# Side-chain replacements in a minibinder against ribosomal protein uL22

Target, large ribosomal subunit protein uL22 from Blattabacterium: MNFKEKTIVSGSLNRIRSSPRKIRLVVDIIRNKEIKNALDILKYSKKHRISISLRKLLISLLSNYKKKYMEDNIDEKSLCIKEIRVDQGKTLKRLRPVPQGRGHKIRKRSSNVVVTLGKRK

Starting binder, 81 residues: SEEEEEYEERDARFVRRLQRMMERAERIVERLMERGNPKLARIAKRIFQRKLKKMFGRYLDIVDEEDEEEEEEEEEEEEDQ

In silico complex, binder last:
């Protein structure tokens, strides 16, 4: 009777190569959606890497949920994205006024996406 | 930067517009079902889905183009040089 595992599965995508802007856009659209609706929405943009990756993650999480809870009555329509967030693996740029270089460079950031599925009610 | 913040505002506006359209489409389809015309409801649903797919795909293409045009991206230089 461990209540903290009975309604939640979680997973992540690490070091996503899509731009943070595109990742946030897709994430915001599917947040709080039923998993089936989210999968359909991701099909609308399936030529984009983030949509492909998120769709694969959601399918994996759905499979993990079924195995973890071994519930005979799992209604897939009641599973939704309870939380989805984008974390930045940000590398802070440090600029030193170096006389010969003066070349200031901006390091590109990487993104991680964390998804949690759970029952709505 | 200021330019990135303007993109975020535009993106948020697009997301809200898309969500409102999805909600409106759902209400229209439900109303057609309640008035006893499931054939029209199915047609309307198909039309809305096609439009949503086109809007979303087109907007993501624009985002890709703007990301490629972002200002000169420079490699980060080591600090002690």
């Amino acid at each position: 009777m461990n209540f903290k595992e009975k309604t939640i599965v979680s997973g992540s995508l690490n070091r996503i190569r899509s731009s943070p802007r595109k990742i946030r856009l897709v994430v915001d659209i599917i947040r709080n959606k039923e998993i089936k609706n989210a999968l359909d929405i991701l099909k609308y943009s399936k030529k984009h890497r983030i949509s492909i990756s998120l769709r694969k993650l959601l399918i994996s999480l759905l499979s993990n949920y079924k195995k973890k809870y071994m519930e005979d009555n799992i209604d897939e329509k009641s599973l939704c994205i309870k939380e989805i967030r984008v974390d930045q693996g940000k590398t802070l740029k440090r600029l030193r006024p170096v006389p010969q270089g003066r070349g200031h460079k901006i390091r590109k950031r990487s993104s991680n996406v964390v998804v949690t599925l759970g029952k709505r009610k | 930067s200021e330019e990135e913040e303007e993109y975020e505002e535009r993106d948020a506006r697009f997301v809200r517009r898309l969500q409102r359209m999805m909600e409106r489409a759902e209400r229209i389809v439900e109303r057609l079902m309640e008035r006893g015309n499931p054939k029209l409801a199915r047609i309307a649903k198909r039309i809305f889905q096609r439009k949503l797919k086109k809007m979303f795909g087109r907007y993501l293409d624009i985002v890709d183009e703007e990301d490629e045009e972002e200002e000169e991206e420079e490699e980060e230089e080591e600090e002690d040089q």

The site was largely helical, with a nonpolar patch (L25, V26, I29) bordered by Y44 and the basic residues R21, K22 and K47. The binder's first helix lay across target R21, L25, D28 and I29, and its second ran from Y44 toward K22 and S19. All structures and binding outcomes here are computational estimates, and none was measured. Each step modified the current lead, meaning the best design up to that point. Replacements always refer to the binder.

## Step 1. L60A, V63S, E76F, E77Q

Against the starting design, L60A, V63S, E76F and E77Q gave much weaker predicted binding. In the second helix, L60 had rested against target K22 and H48, and V63 against R21 and K22. The variant could not be placed reliably. Shrinking both side chains plausibly removed nonpolar support, since the loop glutamates had no stable target contacts to lose.

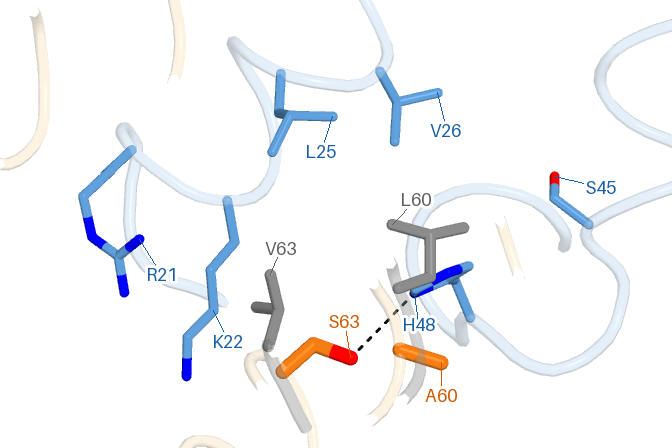
L60A and V63S near target R21, K22 and H48, with old side chains gray, new ones orange and target residues blue. Only one of the repeated predictions is pictured each time, with dashes for its possible hydrogen bonds; a bond that most other predictions lack is treated as absent in the text.

## Step 2. K53G, E70L

The K53G/E70L variant showed essentially unchanged predicted binding and was not adopted. Binder K53 had leaned on target Y44, which glycine only grazed, and loop position 70 stayed unengaged. Binder Q19 gained a hydrogen bond to the target's D28 backbone, while L60 exchanged target K22 for L25. The lysine appeared dispensable.

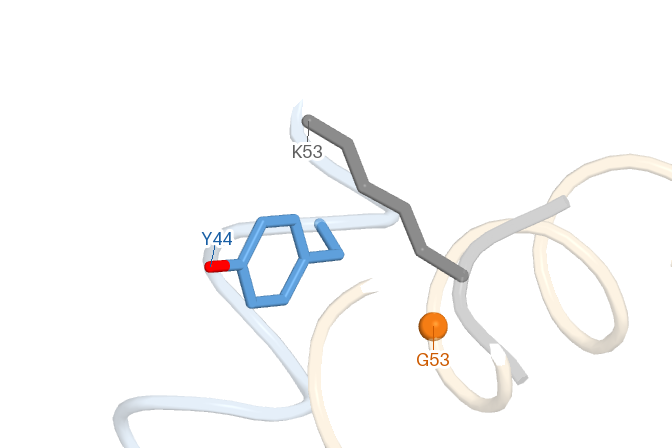
K53G beside target Y44.

## Step 3. Y7L, D11P, E76I

With Y7L, D11P and E76I, predicted affinity sank far below that of the current lead. Binder Y7 had contacted target R21, while D11 formed a salt bridge with R21 and touched L25. Loop residue E76 had no regular partner. No dependable complex emerged, possibly because proline both removed the charge and disturbed the first helix.

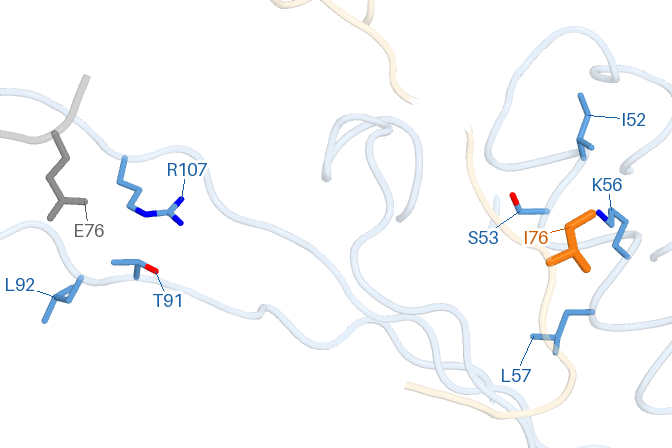
E76I superposed on the earlier pose, near target I52, K56 and R107.

## Step 4. D11N, L18K, E73W, E77R

The computed effect of D11N, L18K, E73W and E77R was a large decrease in binding. Asparagine lacked the charge that had paired D11 with target R21, and lysine put a charge where L18 had met target I29. Either could explain why the binding geometry became uncertain. Neither loop glutamate had held a lasting contact.

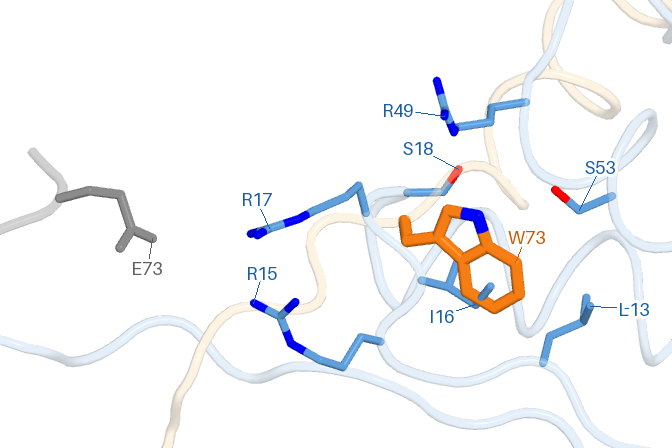
E73W superposed on the earlier pose, near target R15, R17 and R49.

## Step 5. V15N, Y59W

Relative to the current lead, V15N with Y59W was predicted to be much weaker. Binder V15 had sat against target D28 and I29, and Y59 against L25. The variant had no trustworthy placement. Polar asparagine may have suited the patch poorly, or tryptophan may have crowded it.

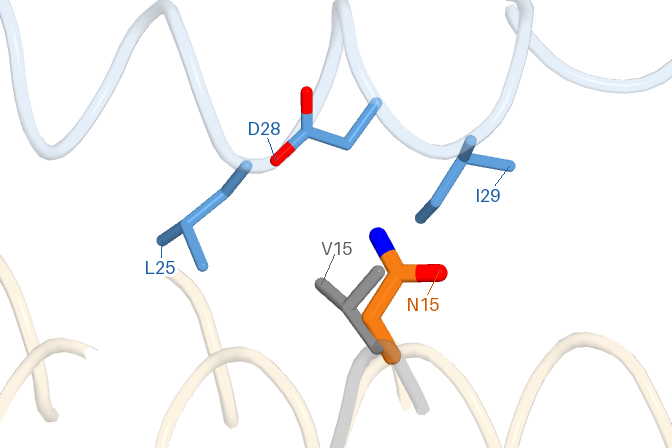
V15N near target L25, D28 and I29.

## Step 6. D11S, L18M, E79A

The D11S/L18M/E79A variant showed poorer modelled binding. Serine lost the salt bridge to target R21 and only brushed L25, methionine made little of leucine's contact with I29, and loop position 79 remained unengaged. Binder V63 also left R21. A new hydrogen bond from binder D61 to target H48 apparently did not compensate.

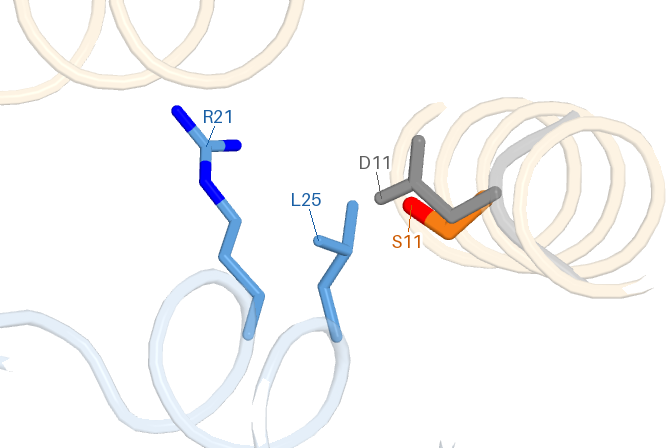
D11S near target R21 and L25.

## Step 7. Q19N, G57S, D67N

With Q19N, G57S and D67N, predicted affinity rose, and this variant became the current lead. Binder Q19 had only skimmed target D28, I29 and K33, whereas the shorter N19 hydrogen-bonded to K33. S57 added light contact with target Y44 and K47, and N67 preserved the hydrogen bond to S19. The binder also shifted, bringing L60 against target L25. The new contacts may all have contributed.

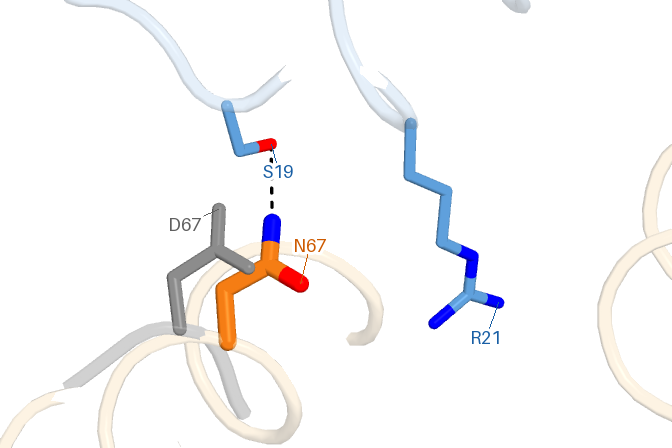
D67N near target S19 and R21.

## Step 8. E4A, D11Y

For E4A and D11Y, the calculated change in binding was a steep decrease, and the binder's position became unreliable. E4 had no persistent target contact, but D11 had still been paired with target R21. Every variant lacking this aspartate had fared worse, suggesting that its charge mattered, although it was never replaced alone.

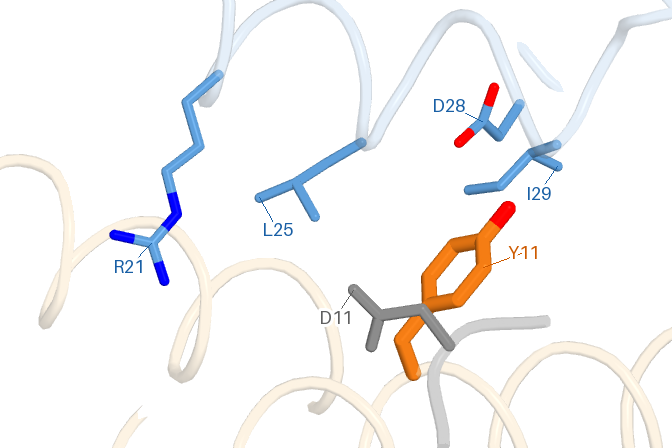
D11Y near target R21, L25, D28 and I29.

## Step 9. D61W, V63T

Compared with the current lead, D61W and V63T gave far weaker predicted binding. Tryptophan gave up the salt bridge to target K47 and found no other partner. The more polar threonine kept valine's contact with target R21 but not with K22. Both losses probably loosened the second helix's hold.

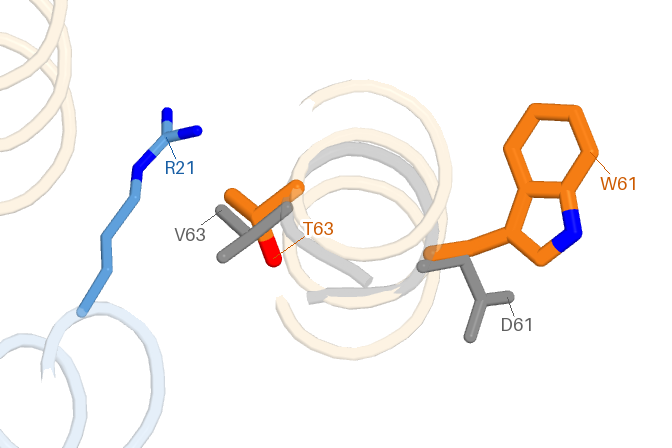
V63T and D61W near target R21, with the old binder superposed on the new pose.

## Step 10. Q49L, E66W

The Q49L/E66W variant displayed much poorer predicted binding. L49 settled against target D40 and Y44, where glutamine had only grazed Y44. W66 still touched target R21 but could not reproduce glutamate's salt bridge, and binder V63 lost K22. These losses may have outweighed new packing by binder M22, L52 and F56.

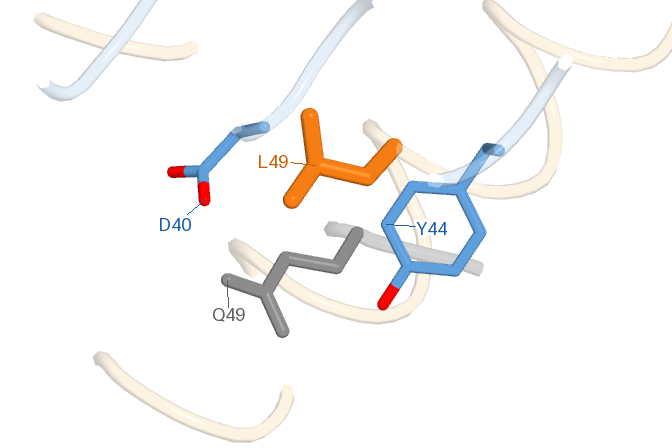
Q49L beside target D40 and Y44.

## Step 11. L52K, S57G, L60D

Expected affinity fell well below the current lead with L52K, S57G and L60D. Binder L52 had lain against target Y44, S57 lightly against Y44 and K47, and L60 against K22, L25 and H48. No credible arrangement was found, perhaps because charged side chains were poor substitutes for leucines in the interface.

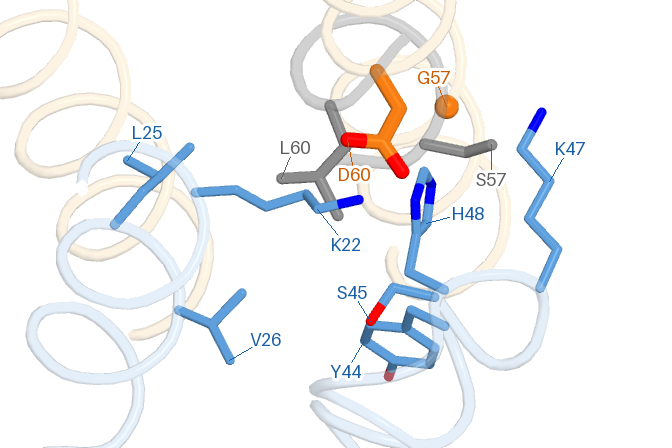
L60D and S57G superposed on the earlier pose, near target K22, L25, Y44 and H48.

## Step 12. F14K, N67V

The modelled result of F14K and N67V was a large drop in binding. K14 lost phenylalanine's slight contact with target L25 and I29, while V67 traded the S19 hydrogen bond for packing against K22. The binder moved, and L60 left target K22 and L25. That rearrangement may have cost more than was gained from a new salt bridge between binder E74 and target R109.

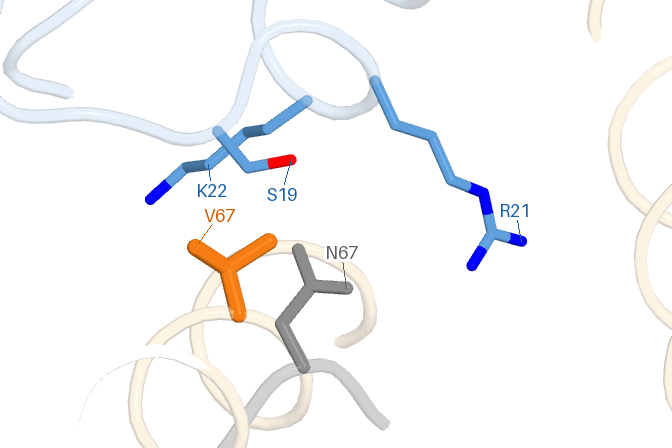
N67V near target S19, R21 and K22.

## Step 13. D61N, E66R, E78Y

Set against the current lead, D61N, E66R and E78Y were far weaker in predicted binding. N61 lost the salt bridge to target K47 and only brushed H48. R66 placed a positive charge beside target R21, formerly a salt-bridge partner, and loop position 78 lost a faint contact with R107. The binder shifted, and poorer charge matching was the likeliest cause of the decline.

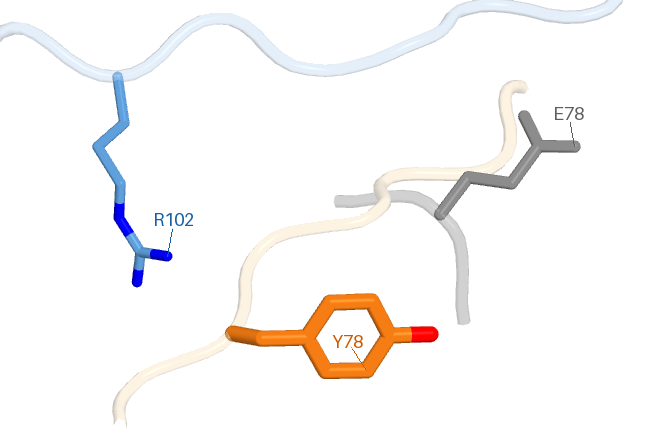
E78Y near target R102, with the old binder superposed on the new pose.

## Step 14. L18Q, F56L, L60Y

The L18Q/F56L/L60Y variant showed markedly poorer computed binding. Q18 kept little of leucine's contact with target I29. F56 had spanned target I29, I41, Y44 and S45, but L56 only skimmed I29 and S45. In the shifted pose, Y60 retained leucine's partners, added V26 and hydrogen-bonded to the K22 backbone. Thinner coverage of I29 may have outweighed those gains.

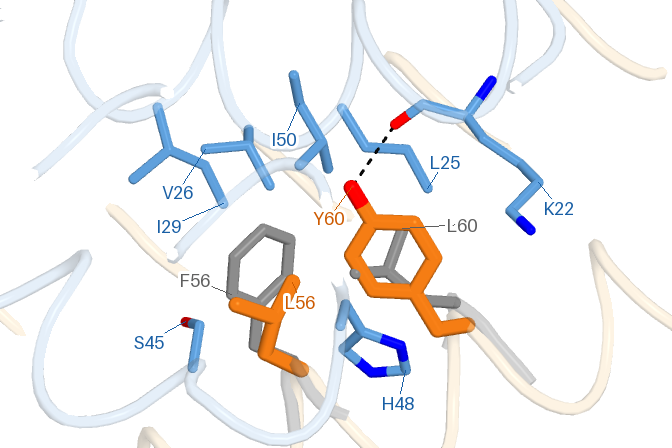
L60Y and F56L near target K22, L25, V26 and I29, with the old binder superposed on the new pose.

## Step 15. M22Y, K53G

With M22Y and K53G, predicted affinity climbed, and the variant became the current lead. In the first helix, Y22 kept methionine's contact with target I41 and extended to K33. G53 largely released target Y44, which binder R50 took up as the pose shifted, and F56 gained L25 and V26. Because K53G had been in a neutral variant in step 2, the broad tyrosine ring was the likelier contributor, though it was not tested alone.

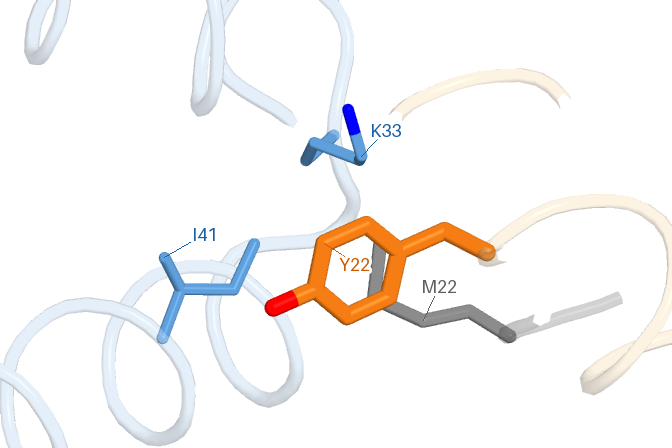
M22Y beside target K33 and I41.

## Step 16. F14I, M33E, Q49L, F56L

The predicted effect of F14I, M33E, Q49L and F56L was an increase in binding, and all were kept. Position 14 remained unengaged, and binder E33 made a faint new contact with target K77. L49 pressed against target N37, D40 and I41, which glutamine had only brushed, while L56 retained just I29 from phenylalanine's wider footprint. Binder Y22 gained a hydrogen bond to target N37, and N19 one to the D28 backbone.

Tighter contact around N37 may explain the gain. Q49L and F56L had each appeared in a losing variant, so their effects may have depended on the accompanying replacements.

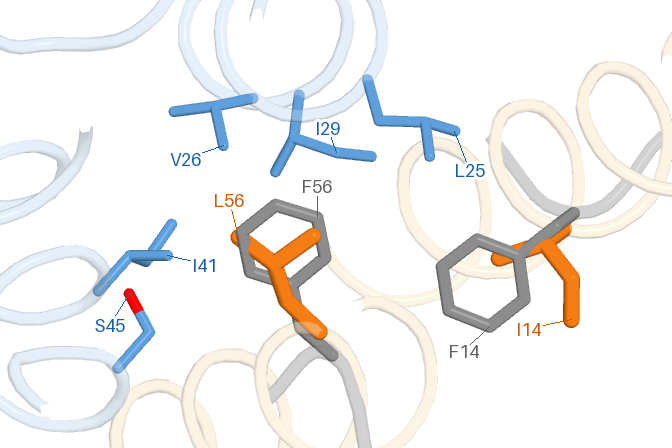
F56L and F14I near target L25, V26, I29 and I41.

## Final design

The best design combined the replacements from steps 7, 15 and 16. Its interface was modelled with confidence, and its predicted binding was far better than at the start.

Final binder: SEEEEEYEERDARIVRRLNRMYERAERIVERLEERGNPKLARIAKRIFLRKLGKMLSRYLDIVDEENEEEEEEEEEEEEDQ

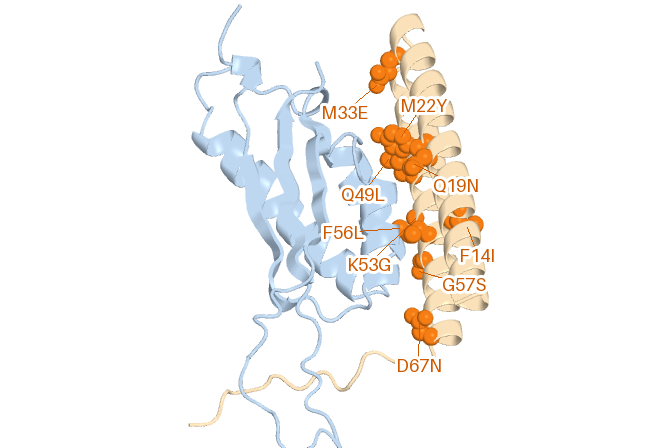
The whole final complex, with the target pale blue, the binder pale orange and side chains differing from the start as orange spheres.

## What the predictions favor

The predictions favored acidic binder residues along the target's basic edge: D11 and E66 for R21, D64 for K22, and D61 for K47. Beside these, binder V15, L18, L56, Y59, L60 and V63 provided nonpolar cover for target L25, V26, I29 and the stems of R21 and K22. Around target K33, N37 and I41, the preferred combination was a short amide at binder position 19, tyrosine at 22 and leucine at 49, with L52 alongside. Nearer target H48, S57 supplied hydrogen bonds.

Variants that removed the acids at 11, 61 or 66, or put polar or charged side chains at 15, 18, 52, 60 or 63, consistently had poorer predicted binding and are the ones to avoid. Replacements in the binder's acidic tail showed no evident benefit. Since every step changed several residues, these preferences remain inferences from combinations.